The starting design is a 63-residue minibinder that rests mainly its second and third helices against a spermine/spermidine acetyltransferase from Betaproteobacteria. All structures and binding outcomes here are computed, and none comes from an experiment.

Target sequence: MKINPDQSPDLSIMLKPVSQENWVACAKLELLPEQANLLAPNTNIYSIAESKFEPHYQPRAICMADQVIGFLMYCPDVDLPDPGLYWLFRFMLGAEYQGKGYGALAIRLALAEMKLAGARRVITMHKPSNQIASRLYQRMGFCEVGYADDGDVELELVC

Starting binder: MSAYFKEAGGTEADYRAIKAAFFSAHKAIYENGLEDDPKSRELLRAILRLYRKAKFGRFEVED

Modelled complex:
Amino acid sequence: MKINPDQSPDLSIMLKPVSQENWVACAKLELLPEQANLLAPNTNIYSIAESKFEPHYQPRAICMADQVIGFLMYCPDVDLPDPGLYWLFRFMLGAEYQGKGYGALAIRLALAEMKLAGARRVITMHKPSNQIASRLYQRMGFCEVGYADDGDVELELVC
Amino acid sequence: MSAYFKEAGGTEADYRAIKAAFFSAHKAIYENGLEDDPKSRELLRAILRLYRKAKFGRFEVED
């Protein structure tokens, strides 16, 4: 019996900094087999290692209570003449956690963090075949602004 | 500069050239009041795509 069909507002997703307590769980997350090459070289551990050498990178464990269910990474731009520019350039949920609305919650939380930190524009991309990501980003207010030479869909959110 | 860019044969000089190209195009566009011109915006986005690959190393794994 469901009293509230909207589900789990109080069992919400949290973003935590990647830490000694959760990095192995982030590294062990697996995608669906057909998604295996969406992240190159397709490992969260590579992204975590990058963040140790790029101080402005903001890796996050996506957590449901103490359970790591996903990983994302964003950063402010530090090179270009646009101090409000942010990049959301890594995002995944483990295969058993996909399709349940957790991605939308996680992205909303990441956007809130970026806005509080001063973001005025957020850029992300997804593969053209990734219709799940396409619908997710559009619901978050991202607009398609073009495609890369390899066909990746470019998206922008103006804060 | 990403390890992916270096593995693809990109150099630090190439990375600096990409950043310099963005700065030059951005400056020219804004000094001439073209920031809302669609072709000018397309140019900046094209350079941003190169920068994104050089900085973050997202590979092209689909085709």
């Amino acid at each position: 019996m469901k009293i509230n069909p909207d589900q789990s507002p109080d069992l919400s997703i949290m973003l935590k900094p990647v830490s000694q307590e959760n990095w192995v769980a982030c590294a062990k997350l697996e995608l669906l087999p057909e998604q295996a090459n969406l992240l190159a070289p397709n490992t969260n551990i590579y992204s975590i290692a990058e963040s140790k050498f790029e101080p402005h990178y903001q890796p996050r464990a996506i957590c449901m209570a103490d359970q790591v269910i996903g990983f994302l990474m964003y950063c402010p731009d530090v090179d270009l003449p646009d101090p409000g520019l942010y990049w959301l350039f890594r995002f995944m949920l483990g295969a058993e956690y996909q399709g349940k609305g957790y991605g939308a919650l996680a992205i909303r939380l990441a956007l809130a963090e970026m806005k509080l930190a001063g973001a005025r524009r957020v850029i992300t991309m997804h593969k053209p075949s990734n219709q799940i990501a396409s619908r997710l980003y559009q619901r978050m207010g991202f607009c398609e602004v073009g495609y890369a030479d390899d066909g990746d869909v470019e998206l922008e959110l103006v804060c | 500069m990403s390890a992916y860019f270096k593995e693809a044969g990109g150099t630090e000089a190439d990375y600096r050239a990409i950043k310099a190209a963005f700065f030059s195009a951005h400056k020219a566009i804004y000094e001439n009041g073209l920031e809302d011109d669609p072709k000018s915006r397309e140019l900046l986005r094209a350079i941003l795509r190169l920068y994104r690959k050089a900085k973050f190393g997202r590979f092209e794994v689909e085709d």

Helix 2 of the binder lies along the target loop holding Asp79, Leu80 and Pro81. Helix 3 crosses the strands that carry target Trp87, Phe89 and Met125, with its basic side chains reaching nearby acidic residues. Each variant is built on the best design so far, called the template, and substitutions carry forward only when they improve predicted binding.

We begin with Phe23Met in helix 2, where the phenylalanine rests against target Asp79, Leu80 and Pro81. Under this substitution, predicted affinity stays about level. Methionine touches only Pro81, which suggests that the ring's wider contact adds little. The template keeps Phe23.

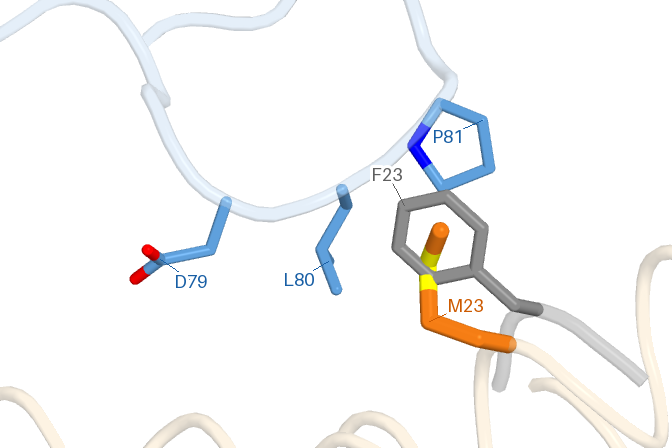
Phe23Met beside target Asp79, Leu80 and Pro81, with the old side chain gray, the new one orange and target residues blue. These views use one predicted model apiece and draw its polar contacts as dashes; a bond that most other predictions lack is treated as absent in the text.

Phe56His changes a helix 3 residue that nestles among target Tyr57, Cys75, Trp87 and Phe89 and makes a backbone hydrogen bond to Arg90. In the presence of histidine, modelled binding appears diminished. The variant cannot be placed reliably, so its contacts are unknown, but a smaller, more polar ring plausibly suits this aromatic pocket less well.

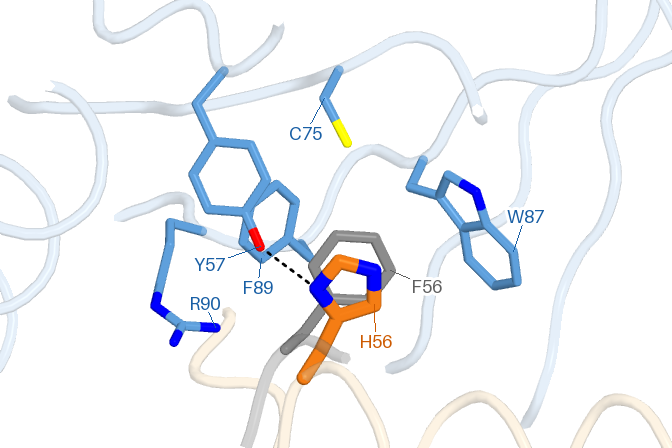
Phe56His with target Tyr57, Cys75, Trp87, Phe89 and Arg90.

Tyr51Phe, also in helix 3, alters a tyrosine that hydrogen-bonds to target Asp77 and Asp79 and lies against Leu80 and Trp87. Relative to the template, the variant is predicted to bind worse. Again no dependable structure emerges. Since the two side chains differ only by a hydroxyl, its bonds to the aspartates are the likely loss.

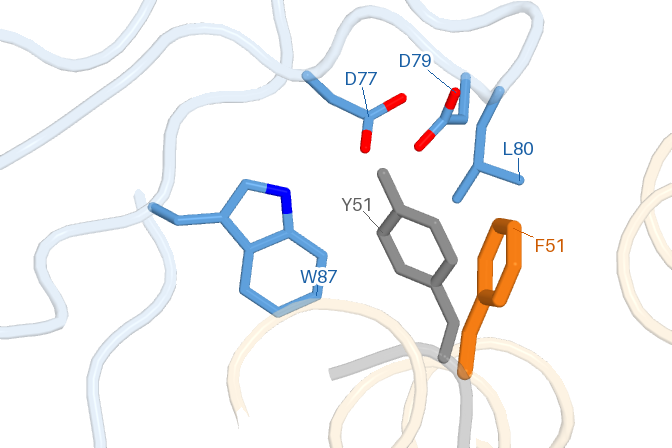
Tyr51Phe with target Asp77, Asp79, Leu80 and Trp87.

Phe22Tyr makes the opposite chemical change in helix 2, on a ring that contacts target Leu80 and Pro81. The computed verdict is greatly improved binding, and Tyr22 enters the template. Tyrosine keeps both contacts and adds packing and a hydrogen bond with target Asp82. Binder His26 also gains hydrogen bonds, to Asp82 and the backbone of Pro81. One hydroxyl thus seems to organize a small polar network along the loop.

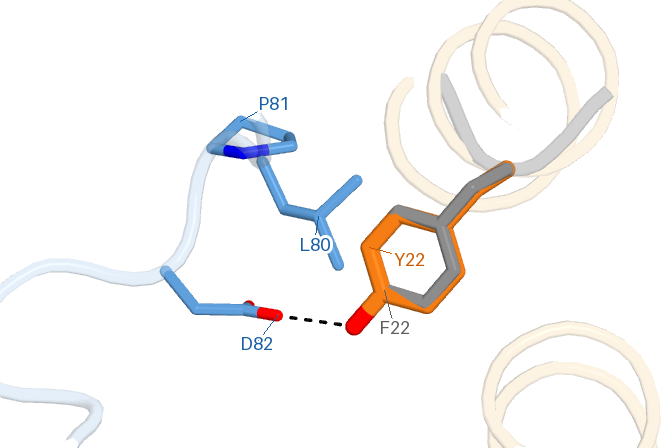
Phe22Tyr with target Leu80, Pro81 and Asp82.

Glu62Phe and Asp63Val come together in the binder's C-terminal tail. The glutamate pairs its backbone with target Phe91 and touches Met92, while the aspartate only grazes target Gln98, Asn130 and Ile132. The expectation is that the pair strengthens binding, and both join the template. Phe62 settles against target Leu31, Gln35, Leu38 and Leu39, pairing its backbone with Phe91 and Leu93. Val63 meets target Phe91, Leu93, Gly103 and Leu136. Nonpolar side chains probably suit this greasy surface better than carboxylates, although the gain cannot be assigned to either substitution alone.

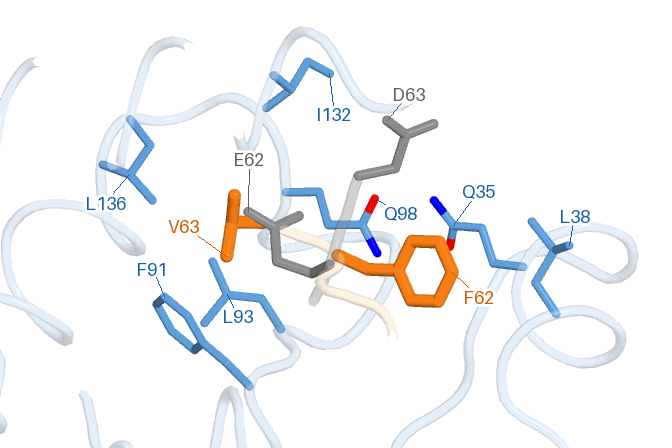
Glu62Phe and Asp63Val with target Gln35, Leu38, Phe91, Leu93, Gln98, Ile132 and Leu136.

Phe59Tyr modifies a tail residue lying on target Phe89 and Met125. Under this substitution, computed affinity hardly moves, and Phe59 stays. The tyrosine sits instead by target Leu39, Asn42, Arg90 and Phe91, hydrogen-bonding to the Phe91 backbone. It appears to trade one set of contacts for another of similar worth.

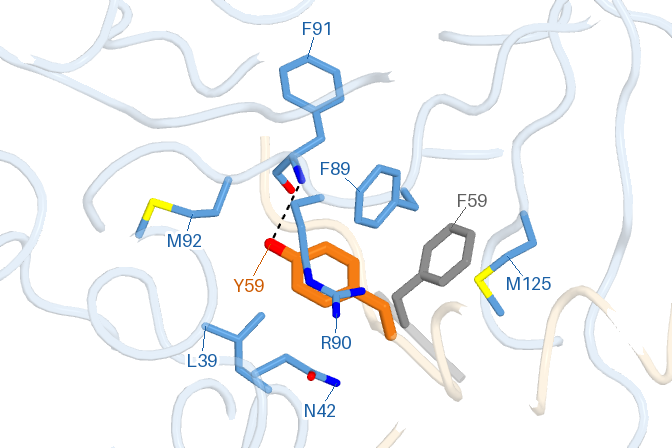
Phe59Tyr with target Leu39, Asn42, Phe89, Arg90, Phe91 and Met125.

Val63Gln replaces the terminal valine, which contacts target Phe91, Leu93, Gly103 and Leu136. With glutamine present, predicted binding appears weaker. It retains Phe91 and Leu136, reaches target Ile132 and Ala133 and forms a backbone bond with Gly99, but it leaves Leu93 and Gly103. Salt bridges from binder Arg52 and Lys53 also disappear. A compact nonpolar residue seems the better fit at this site.

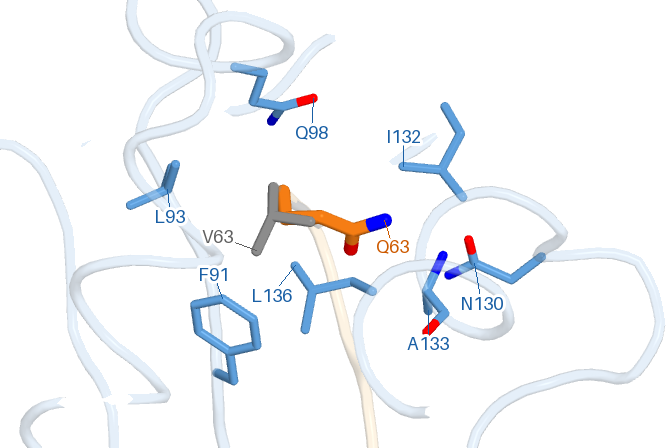
Val63Gln with target Phe91, Leu93, Ile132, Ala133 and Leu136.

Leu48Tyr takes us back to helix 3, where the leucine leans on target Trp87. Relative to the template, this variant is expected to bind far worse. The tyrosine hydrogen-bonds to target Glu154, but the whole binder shifts, and its Tyr22 loses its hold on target Leu80, Pro81 and Asp82. The larger ring probably does not fit the original arrangement. Notice that a new hydrogen bond says little until we check the rest of the interface.

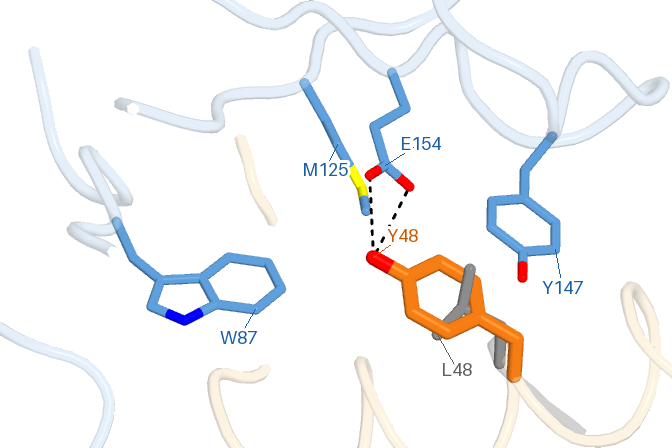
Leu48Tyr, with the old binder laid onto the new pose, near target Trp87, Met125, Tyr147 and Glu154.

Arg58Pro and Glu60Asp are paired in the tail. The arginine forms salt bridges with target Asp150 and Asp152 and a backbone bond to target Asn42, while the glutamate hydrogen-bonds to target Asn130 and the Lys127 backbone. The modelled verdict is essentially unchanged binding, so neither is kept. Pro58 preserves only the Asn42 bond, and Asp60 forms a salt bridge with Lys127. Losses and gains may cancel, or these charge pairs may simply matter little.

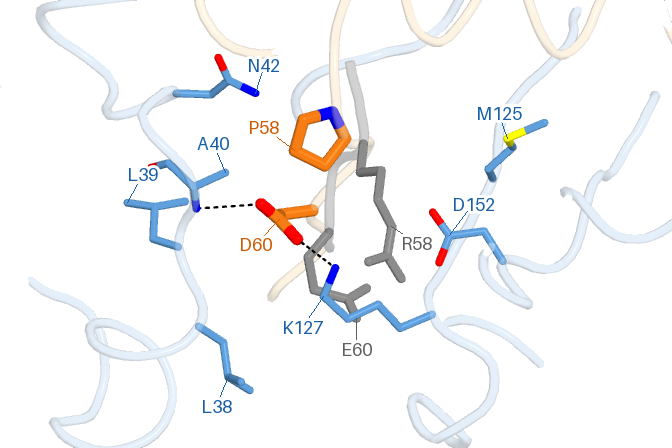
Arg58Pro and Glu60Asp with target Leu38, Leu39, Asn42, Lys127 and Asp152.

Arg52Ala shortens a helix 3 side chain that lies across target Trp87 and Met125 and pairs with Asp152 and Glu154. The prediction is that alanine strengthens binding, and it becomes part of the template. Ala52 touches only Trp87, but binder Arg49 now reaches target Met125 and Tyr147 and hydrogen-bonds to the Tyr147 backbone. A reasonable inference is that the small residue makes room for its neighbor one turn away, and that this outweighs the lost salt bridges.

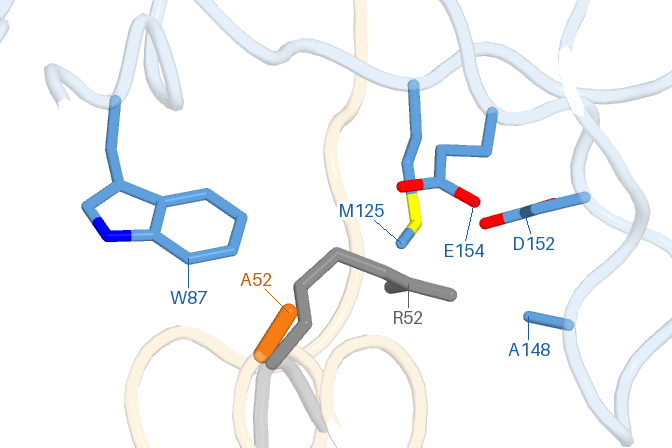
Arg52Ala with target Trp87, Met125, Ala148, Asp152 and Glu154.

Tyr22Ile replaces the helix 2 ring that spans target Leu80, Pro81 and Asp82 and hydrogen-bonds to the last of these. Under this substitution, predicted affinity moves downward. Isoleucine reaches only Leu80. Like the original phenylalanine, it has no hydroxyl to offer Asp82, so this position seems to reward both reach and a polar tip.

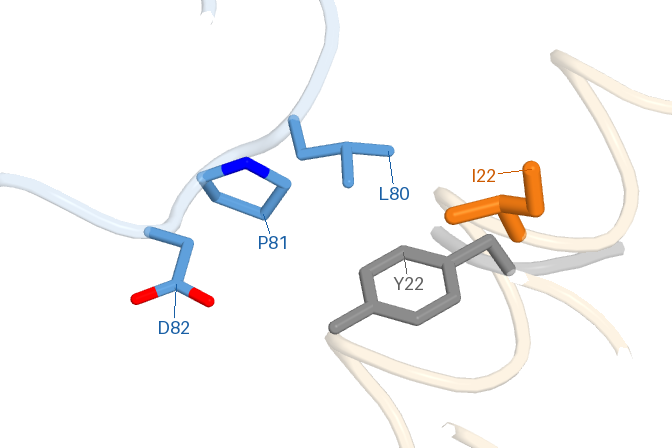
Tyr22Ile with target Leu80, Pro81 and Asp82.

Tyr30Lys lies further along helix 2, where the tyrosine makes no lasting contact with the target. In the presence of lysine, computed binding appears unaffected, and Tyr30 stays. Lysine finds no steady partner either, as we would expect of a position outside the interface.

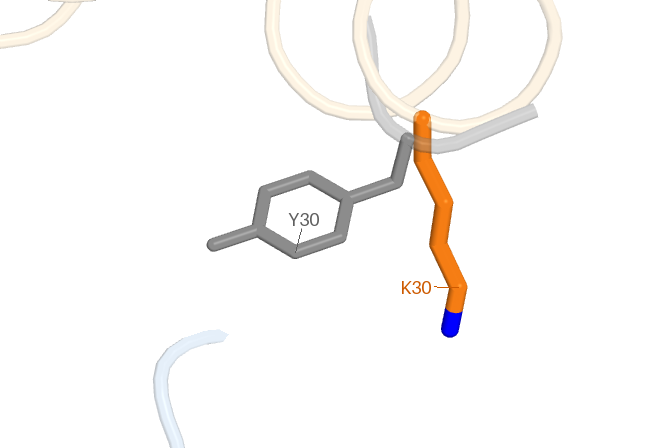
Tyr30Lys, with no target residue near enough to draw.

Ala52Tyr puts a ring in helix 3 where alanine touches target Trp87. Compared with the template, the variant is predicted to bind less well. Tyrosine adds contact with target Met125 and a hydrogen bond to Glu154, but binder Tyr4 loses its bond to target Asp150, and binder Arg45 its salt bridge to target Glu156. Arginine and tyrosine both touch more than alanine and both fare worse, which suggests that bulk here disturbs the surrounding fit.

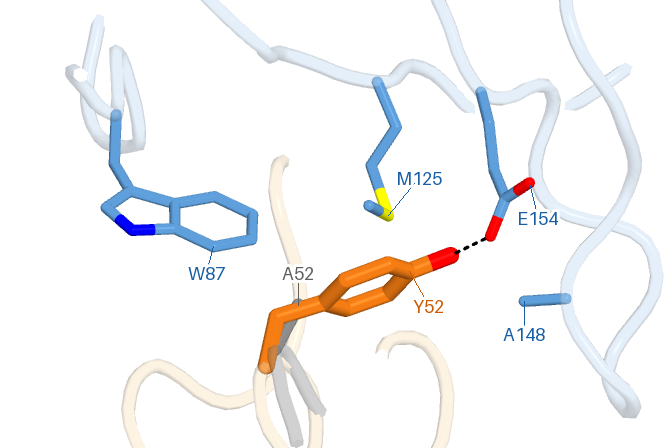
Ala52Tyr with target Trp87, Met125, Ala148 and Glu154.

Phe23Met now returns on the current template, where the phenylalanine contacts only target Pro81. The predicted verdict is much the same binding, and Phe23 remains. Methionine keeps that contact, so in two backgrounds either nonpolar side chain appears adequate.

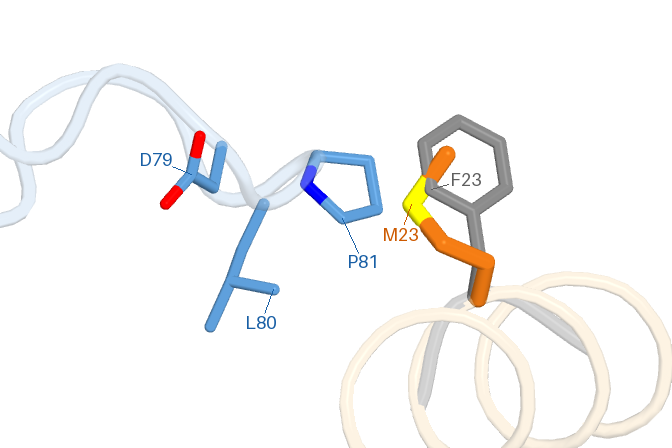
Phe23Met with target Asp79, Leu80 and Pro81.

Phe62Tyr adds a hydroxyl to the tail ring that sits among target Leu31, Gln35, Leu38, Leu39 and Met92. The expectation is that this leaves binding about unchanged, and the template keeps Phe62. Tyrosine gives up Leu38 and Leu39 but holds the other contacts and the backbone pairing with target Phe91 and Leu93. Either aromatic ring seems to serve.

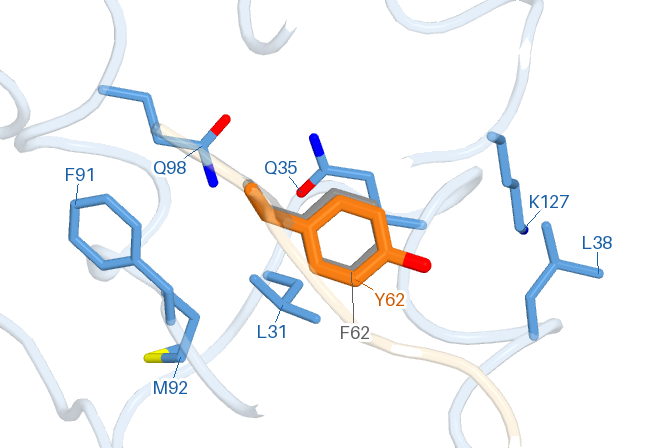
Phe62Tyr with target Leu31, Gln35, Leu38, Phe91 and Met92.

His26Leu and Glu60Met alter helix 2 and the tail at once. The histidine hydrogen-bonds to target Asp82 and the Pro81 backbone, while the glutamate now touches target Leu38 and Leu39 and pairs with Lys127. Under the two substitutions, modelled affinity falls. Leu26 still touches Pro81 but makes neither hydrogen bond. Met60 keeps Leu39 and pairs its backbone with target Phe89 and Phe91, giving up the salt bridge. Lost polar contacts at either site could be responsible, and this variant cannot separate them.

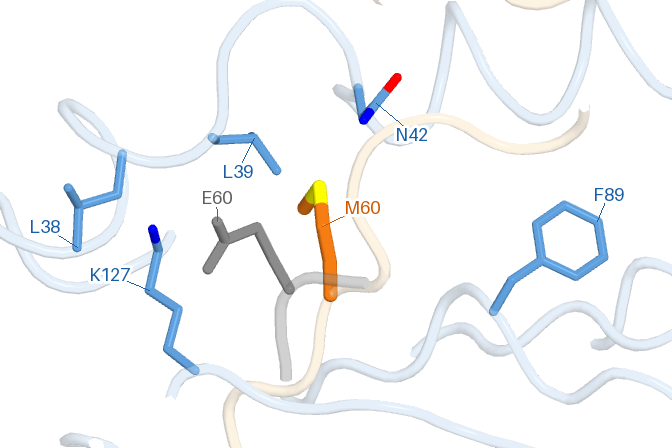
Glu60Met with target Leu38, Leu39, Asn42, Phe89 and Lys127.

Tyr51Leu revisits the helix 3 tyrosine that bonds to target Asp77 and Asp79 and rests on Leu80 and Trp87. In the presence of leucine, predicted binding appears diminished. Of those contacts, only Leu80 survives. Since phenylalanine also falls short here, nonpolar packing alone probably cannot replace a hydroxyl held between the aspartates.

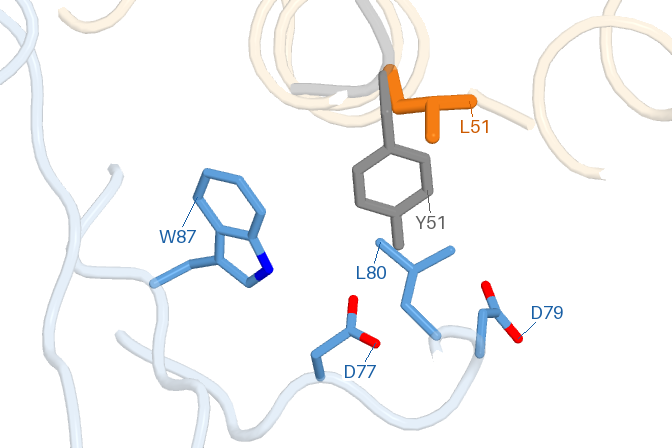
Tyr51Leu with target Asp77, Asp79, Leu80 and Trp87.

Phe56Val and Phe59Asp change two rings near the junction of helix 3 and the tail. The first sits among target Tyr57, Cys75, Trp87 and Phe89, and the second now covers target Trp87, Leu88, Phe89, Thr124 and Met125. Relative to the template, the variant is computed to bind far worse. Each new residue keeps only Phe89 from that packing, though Asp59 gains a salt bridge and a hydrogen bond with target Arg90. Uncovering so much nonpolar surface is the likely cause, but the share of each substitution is unknown.

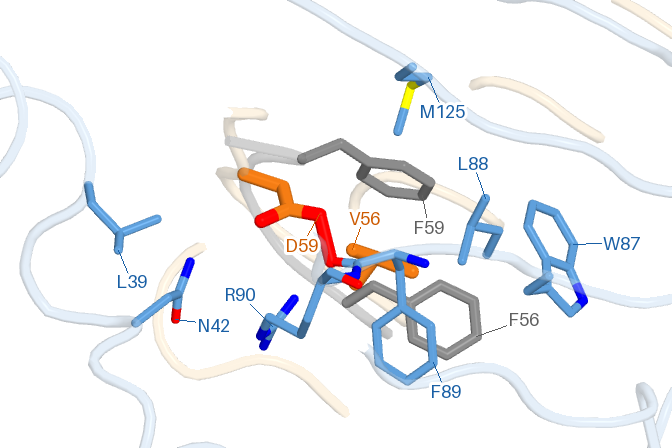
Phe56Val and Phe59Asp with target Trp87, Leu88, Phe89, Arg90 and Met125.

The best design of the series carries Phe22Tyr, Arg52Ala, Glu62Phe and Asp63Val. It is predicted to bind far better than the start, and its interface is modelled with confidence.

Final binder: MSAYFKEAGGTEADYRAIKAAYFSAHKAIYENGLEDDPKSRELLRAILRLYAKAKFGRFEVFV

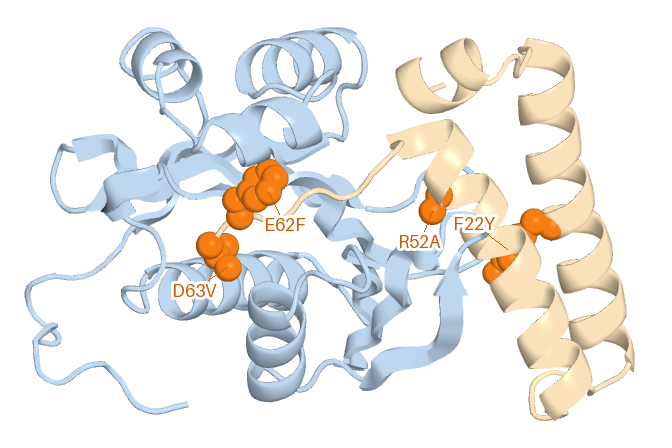
The whole final complex, with the target pale blue, the binder pale orange and the side chains that differ from the start as orange spheres.

What, then, does this target want? Along its acidic loop from Asp77 to Asp82, the predictions favor rings that both pack and donate hydrogen bonds: tyrosine at binder positions 22 and 51, probably supported by His26. Over the target strands around Trp87 and Phe89, they favor phenylalanine at binder position 56, leucine at 48 and a small residue at 52, with either phenylalanine or tyrosine accepted at 59. Near target Phe91 and Leu93, they favor a binder tail with an aromatic residue at 62 and a compact nonpolar one at 63. Binder positions 23 and 30 tolerate the changes tried.

The predictions argue against removing the hydroxyl at 22 or 51, adding bulk at 48 or 52, placing polar side chains at 56 or 63, and giving up the rings at 56 and 59 together. An extra hydrogen bond or salt bridge appears to help only when the surrounding fit is preserved.